# Minibinder variants against ribosomal protein bL21

The target was bL21, a protein of the large ribosomal subunit, from bacterial candidate phyla. Its site consisted of β-strands and loops, with hydrophobic side chains lying among polar ones.

Target sequence (possibly a single domain): MSKYAIIETGGKQYRVEEGQPVITERLPDSQAGSKVAFDRVLVIGAEGKTKIGQPYVKGAKVSGTVAAEFKGEKIKVFKYKRKTRQARRRGHRQIYTKTLIQEIRG

Starting 90-residue minibinder: SEEEDEEQFDIFMNSRYNVASLHVLELLKKGEISKKEFRKLLKIFMAMYVRENPEIFTKDGKPLSKKEVKEYADKLVKLFMEYAEEEMNQ

Computed backbone of the complex, before any changes:
Amino acid sequence: MSKYAIIETGGKQYRVEEGQPVITERLPDSQAGSKVAFDRVLVIGAEGKTKIGQPYVKGAKVSGTVAAEFKGEKIKVFKYKRKTRQARRRGHRQIYTKTLIQEIRG
Amino acid sequence: SEEEDEEQFDIFMNSRYNVASLHVLELLKKGEISKKEFRKLLKIFMAMYVRENPEIFTKDGKPLSKKEVKEYADKLVKLFMEYAEEEMNQ
């Protein structure tokens, strides 16, 4: 069983695995080839052993390399104001970062 | 109020702040942690969530006091424990 972690970045939580990509919301100040580290690690699991943070696993770090930054499909931002019966639609493409996870240390 | 508590819980359950909490529920289902350990971890994760998302719990989004964080977190823990019991009875 490969090593996995649950990390927190950008106010969201993601499950990651060594040797696998993860897609997150845009990581600031990064581009393809950038080395990145996530030190807000909530859980680390490996070979039947699990470390669970309170809330963060001390000394834990997840490292990887950004593979791509891309825009997802357009997300229609729909708001319906009940009192005025106004409906608004806006095209918005969320920017995502694909990161190849290389090491889960901790 | 109970309606506010349930609304706040629904927001949590529809967000990506729930991933660690759902994971430890899976560990509980597998028998890898006790119910006592599960509740302790939920208290920690819910307190973190409340501290990081004050706008959900107050109108002005101001940082919550330590007491307020605990009070809101305990309400979320209660509802998550009820959800977990229902999940384990299926």
């Amino acid at each position: 069983m490969s090593k996995y972690a649950i990390i927190e970045t950008g106010g969201k939580q993601y499950r990651v695995e060594e040797g696998q990509p993860v897609i997150t919301e845009r990581l600031p100040d990064s581009q393809a080839g950038s080395k990145v580290a996530f030190d807000r690690v909530l859980v680390i699991g490996a070979e039947g052993k699990t470390k669970i943070g309170q809330p963060y696993v001390k000394g834990a770090k997840v490292s990887g390399t950004v593979a791509a930054e891309f825009k997802g499909e357009k997300i229609k931002v729909f708001k319906y104001k009940r009192k005025t019966r106004q409906a608004r639609r806006r095209g918005h493409r969320q920017i995502y970062t694909k990161t190849l996870i290389q090491e889960i240390r901790g | 109020s109970e309606e506010e508590d349930e609304e706040q819980f629904d927001i949590f359950m529809n967000s990506r702040y729930n991933v660690a909490s759902l994971h430890v529920l899976e560990l509980l289902k597998k028998g890898e942690i006790s119910k006592k350990e599960f509740r302790k971890l939920l208290k920690i994760f819910m307190a973190m969530y409340v501290r990081e998302n004050p706008e959900i719990f107050t109108k002005d989004g101001k940082p919550l006091s330590k007491k307020e964080v605990k009070e809101y977190a305990d309400k979320l823990v209660k509802l998550f424990m009820e959800y977990a019991e229902e999940e384990m009875n299926q």

The binder met the target's Gln13 with a loop and the start of helix 2, while helices 2 and 3 covered the target's Ile6, Leu42, Val43, Ile52 and Pro55. All structures and binding effects described here were computed, not measured. Each variant was built on and compared with the current lead, initially the starting design.

## 1. A20I

A20I enlarged the binder's Ala20 in helix 2, which touched target Leu42 and hydrogen-bonded through its backbone to target Gln13. Predicted binding after the mutation was greatly reduced. No reliable complex emerged, possibly because branched isoleucine needed more room than was available.

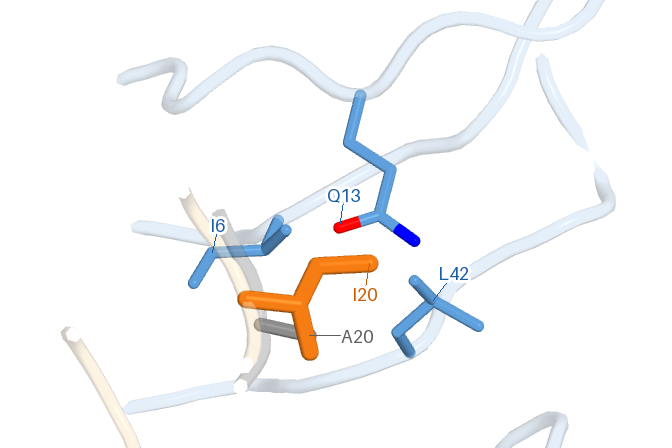
A20I overlaid on the earlier pose, with the old side chain gray, the new one orange, and target Ile6, Gln13 and Leu42 blue. These views use one predicted model apiece and draw its polar contacts as dashes; the text follows the consensus of the predictions, so the two can differ.

## 2. V19N

V19N modified the binder's Val19 in helix 2, which lay against target Ile6 and Gln13 and made a backbone hydrogen bond to the latter. Computed affinity fell sharply. The binder could not be placed with confidence; a polar amide probably made a poor partner for Ile6.

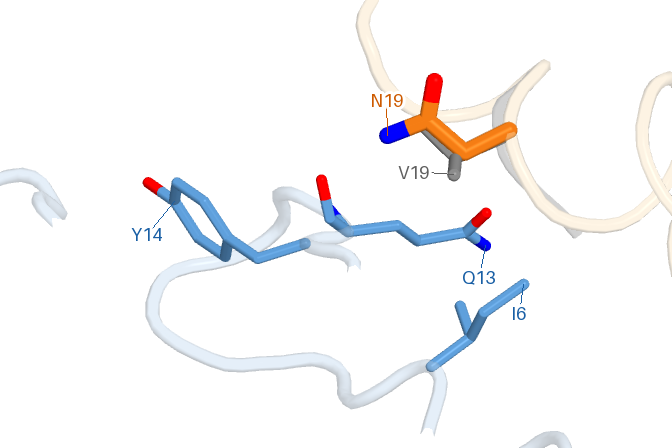
V19N overlaid on the earlier pose, with target Ile6, Gln13 and Tyr14.

## 3. V19I

V19I added one carbon to the same valine beside target Ile6 and Gln13. It appeared to have little effect on predicted binding and was not kept. Isoleucine preserved valine's contacts, suggesting that either branched hydrophobic side chain fitted.

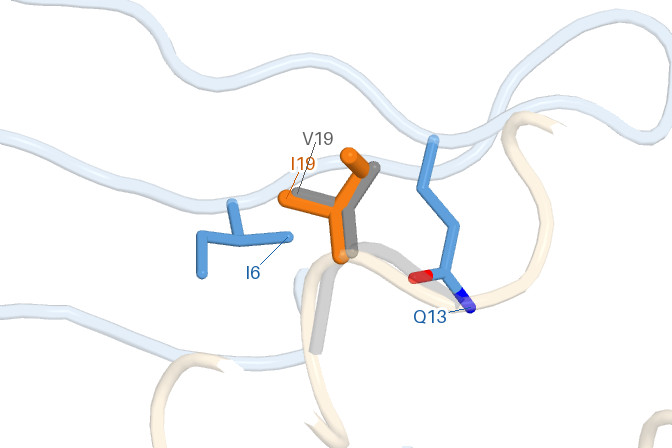
V19I with target Ile6 and Gln13.

## 4. K40H

K40H replaced the binder's Lys40 in helix 3, which only grazed target Gln54. Modelled binding afterwards was about the same, and the current lead stayed. Histidine was equally peripheral, which may explain the tolerance, although binder Glu52 lost its hydrogen bond to target Tyr56.

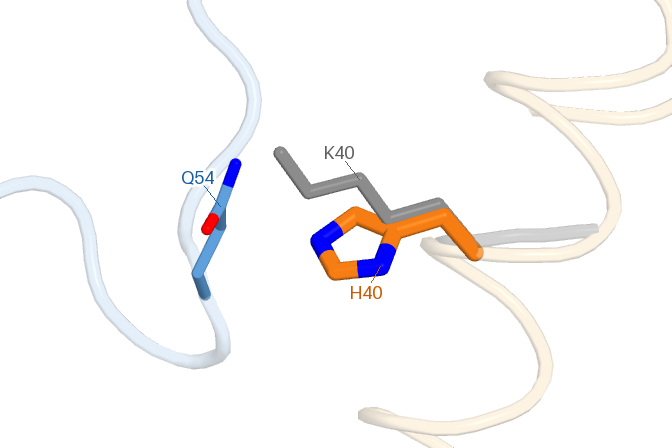
K40H with target Gln54.

## 5. H23D

H23D altered the binder's His23 in helix 2, which hydrogen-bonded to target Tyr4 and rested against that residue, Ile6 and Val43. Predicted affinity dropped steeply. No dependable binding mode remained. Aspartate likely sacrificed the ring's packing while pressing a charge against a largely nonpolar patch.

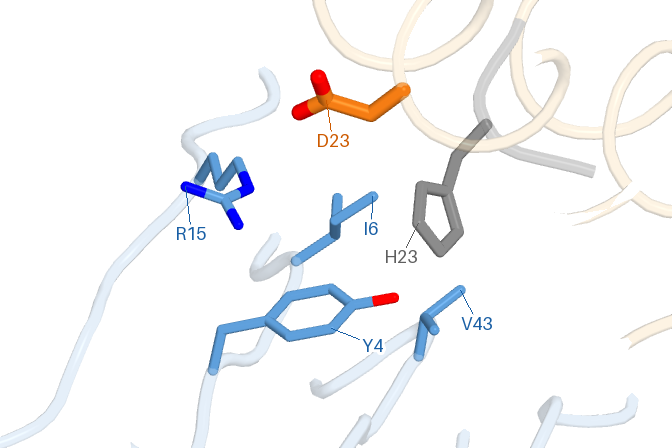
H23D with target Tyr4, Ile6, Arg15 and Val43.

## 6. Y17L and V19K

Y17L changed the binder's loop residue Tyr17, which touched target Gly11, and V19K replaced the valine beside target Ile6. Both original residues made backbone hydrogen bonds to target Gln13. The pair appeared to impair predicted binding severely, leaving the complex uncertain. Placing lysine's charge beside Ile6 was a plausible cause, but neither mutation was tested alone.

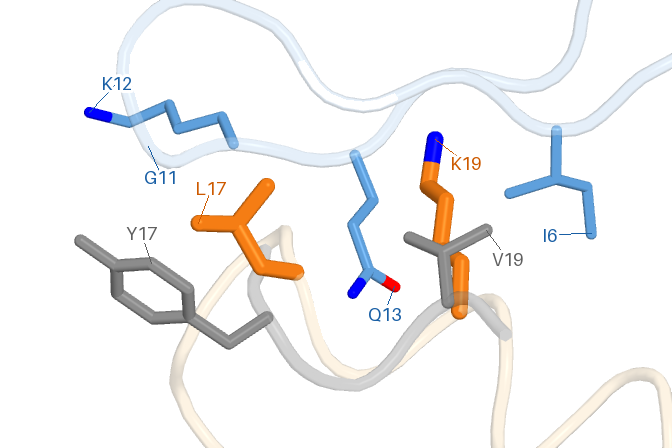
Y17L and V19K overlaid on the earlier pose, with target Ile6, Gly11, Lys12 and Gln13.

## 7. A20F

A20F put an aromatic ring where the binder's Ala20 met target Leu42 and Gln13. Expected binding was much weaker afterwards. As with isoleucine, no convincing complex formed, again suggesting a shortage of space.

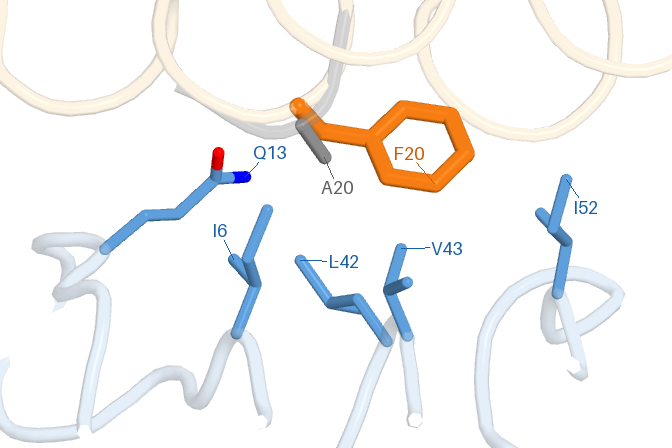
A20F overlaid on the earlier pose, with target Ile6, Gln13, Leu42, Val43 and Ile52.

## 8. V19A

V19A trimmed the binder's valine that leaned on target Ile6 and Gln13. Modelled affinity fell heavily, and the binder's placement became unreliable. Alanine was probably too short to cover Ile6, implying that size mattered here as well as nonpolar character.

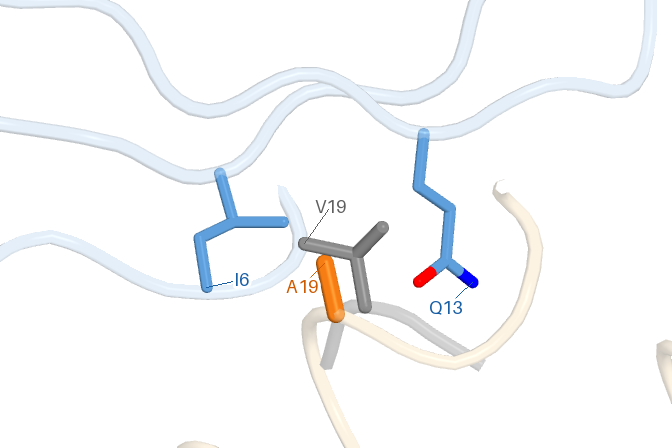
V19A with target Ile6 and Gln13.

## 9. L41Y

L41Y replaced the binder's Leu41 in helix 3, which contacted target Ile52. The mutation appeared to improve predicted binding, and this variant became the current lead. Tyr41 still met Ile52, perhaps covering it better with its broad ring. The hydrogen bond from binder Glu52 to target Tyr56 was lost, and the contacts alone did not explain the gain.

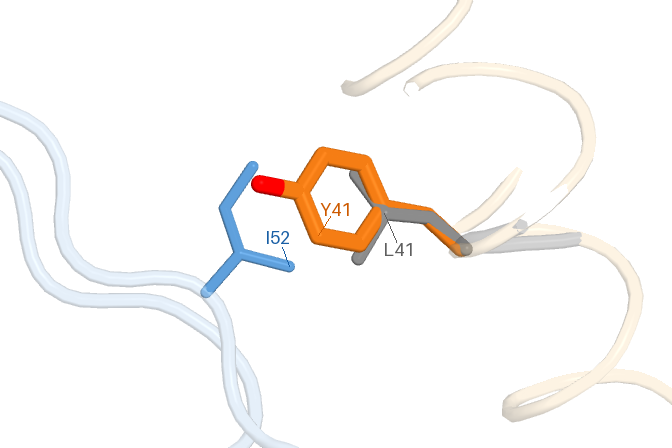
L41Y with target Ile52, the old binder overlaid on the new pose.

## 10. R51F

R51F changed the binder's Arg51 in helix 3, which had no consistent contact with the target. Computed binding was essentially unchanged, so the mutation was dropped. Phe51 found no lasting partner either, probably explaining the neutral result. Neighbouring Glu52 regained its hydrogen bond to target Tyr56 but lost its salt bridge to target Arg40.

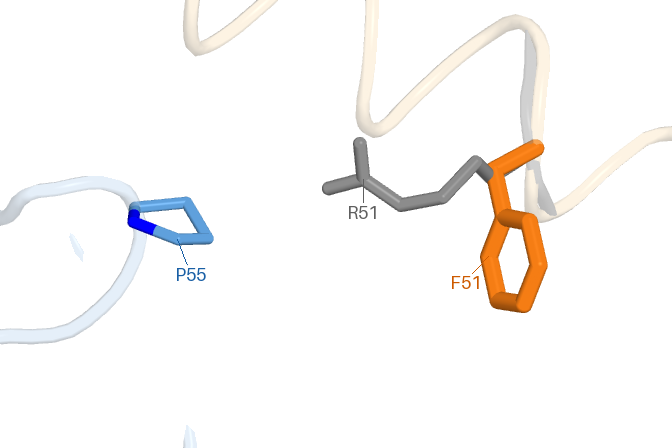
R51F with target Pro55.

## 11. A20F in the Tyr41 background

A20F again replaced the alanine facing target Leu42 and Gln13, now in a binder carrying Tyr41. Predicted affinity plunged. There was no trustworthy bound arrangement, suggesting that the change in helix 3 had made no extra room at position 20.

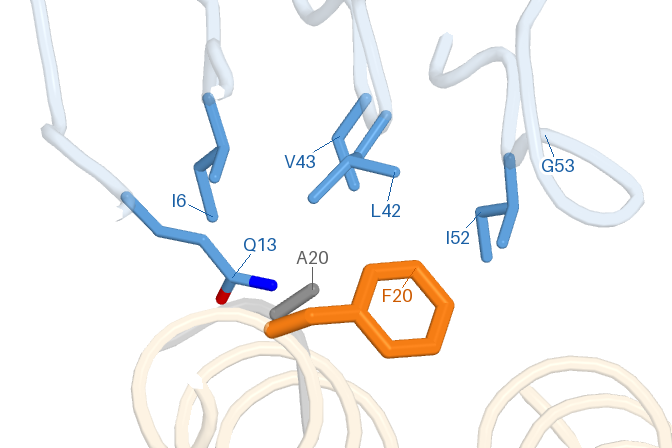
A20F with target Ile6, Gln13, Leu42, Val43, Ile52 and Gly53.

## 12. R16T

R16T replaced the binder's loop residue Arg16, which lay against target Lys12 and hydrogen-bonded to the backbone of target Gln13, partly through its own backbone. The mutation appeared to weaken modelled binding and was not retained. Thr16 still touched Lys12 but lost the bonds to Gln13. Its β-branched side chain may have disfavored the loop shape needed for backbone pairing.

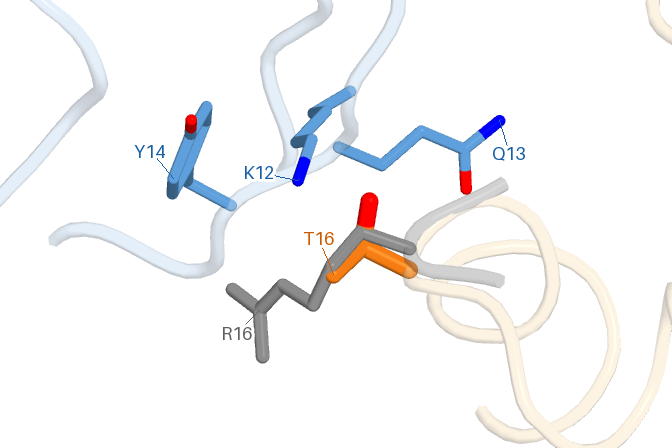
R16T with target Lys12, Gln13 and Tyr14.

## 13. V19I and M48F

V19I, beside target Ile6 and Gln13, was combined with M48F in helix 3, where binder Met48 contacted target Leu42, Pro55 and Tyr56. Predicted binding after both mutations was far weaker.

Ile19 kept its contacts, while Phe48 met Pro55 and Tyr56 but no longer Leu42. Binder Val24, Phe45 and Glu52 also lost contacts with target Ile52, Pro55 and Arg40, respectively. Since V19I alone had been neutral in the starting design, a rigid ring in place of flexible methionine was the likelier cause, though a combined effect remained possible.

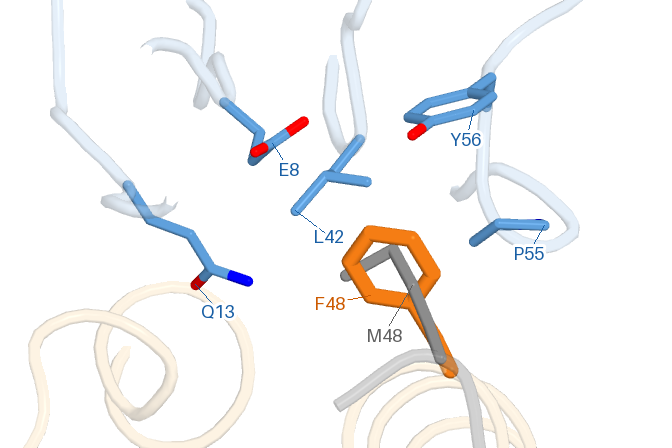
M48F with target Glu8, Gln13, Leu42, Pro55 and Tyr56.

## 14. V24L

V24L lengthened the binder's Val24 in helix 2, which touched target Ile52. Computed affinity rose, and the variant, carrying Leu24 and Tyr41, became the current lead. Leu24 stayed against Ile52, and Tyr41 now also reached target Gln54. Leucine's extra length probably filled the space around Ile52 more snugly.

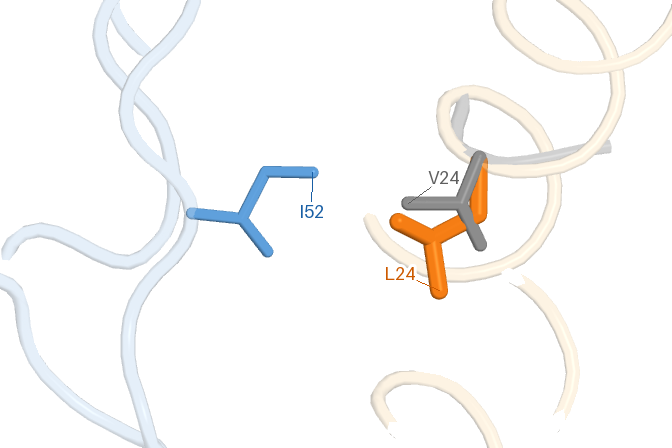
V24L with target Ile52.

## 15. R16G and Y17A

R16G and Y17A removed two large side chains from the binder's loop. Arg16 had contacted target Lys12 and Tyr14, Tyr17 had touched and hydrogen-bonded to target Gly11, and both had bonded to target Gln13. Together the mutations appeared to strengthen predicted binding, and both joined the current lead.

Gly16 and Ala17 kept only their backbone hydrogen bonds to Gln13, while binder Glu6 in helix 1 gained a salt bridge to target Lys83. A slimmer loop may have let helix 1 settle closer while preserving the backbone pairing that Thr16 had lost. Neither mutation could be credited individually.

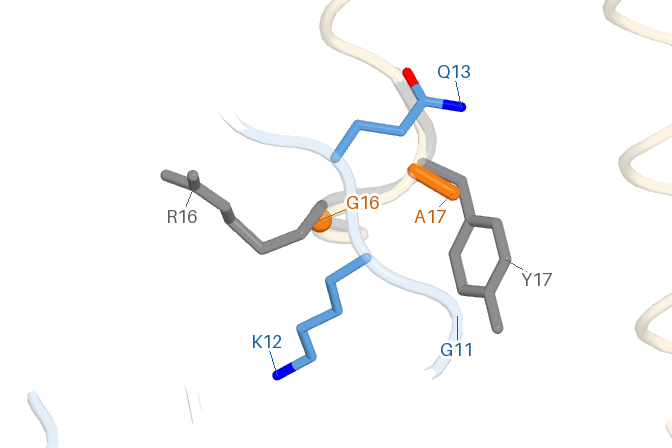
R16G and Y17A with target Gly11, Lys12 and Gln13, the old binder overlaid on the new pose.

## 16. G16E and A20W

G16E replaced the binder's glycine that paired with the backbone of target Gln13, and A20W replaced the alanine against target Leu42 and Gln13. Expected binding afterwards was drastically reduced, and neither mutation was kept. No credible complex was obtained. Crowding by tryptophan would match the other substitutions at position 20, although glutamate may also have contributed.

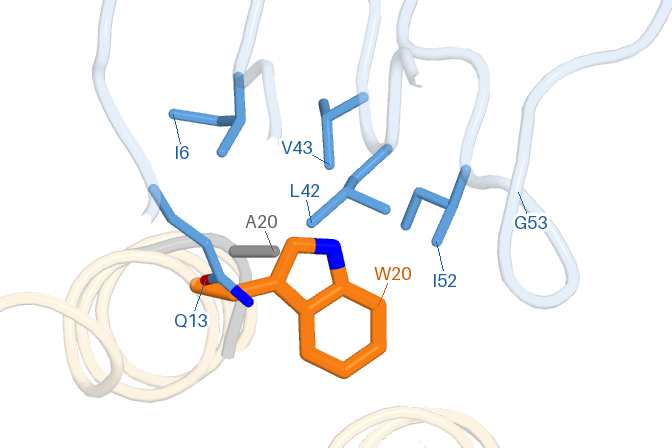
A20W with target Ile6, Gln13, Leu42, Val43, Ile52 and Gly53.

## Final design and target preferences

Variant 15 was the best overall. It carried R16G, Y17A, V24L and L41Y and was predicted to bind far better than the starting design, with a confidently modelled interface.

Final sequence: SEEEDEEQFDIFMNSGANVASLHLLELLKKGEISKKEFRKYLKIFMAMYVRENPEIFTKDGKPLSKKEVKEYADKLVKLFMEYAEEEMNQ

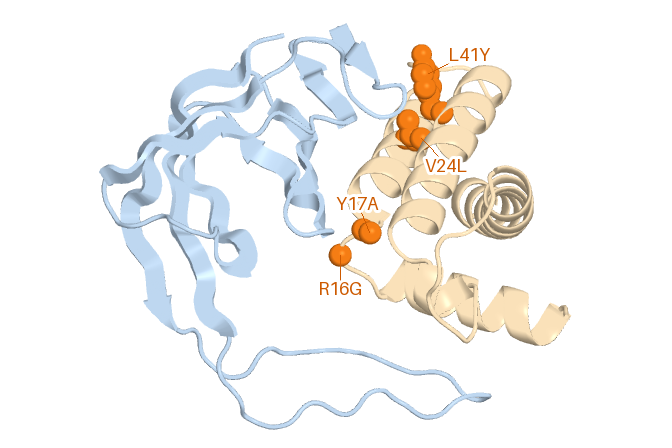
The final complex, with the target pale blue, the binder pale orange and side chains differing from the start as orange spheres.

The predictions favored a binder that held target Gln13 through backbone hydrogen bonds at positions 16, 17, 19 and 20. Glycine and alanine together suited 16 and 17, valine or isoleucine suited 19, and alanine suited 20. Binder His23 supplied both ring packing and a hydrogen bond to target Tyr4.

They also favored hydrophobic cover of target Leu42, Ile52 and Pro55, with binder Leu24 and Tyr41 preferred to their smaller predecessors and Met48 retained. Binder Ile44 and Phe45 completed this surface, and binder Glu6, Asp10 and Glu52 formed salt bridges to target Lys83, Lys81 and Arg40, respectively, though these five positions were never varied.

The predictions disfavored bulk at binder position 20, a polar or undersized residue at 19, aspartate at 23, threonine at 16 and probably phenylalanine at 48. The mutations tried at peripheral positions 40 and 51 made little predicted difference.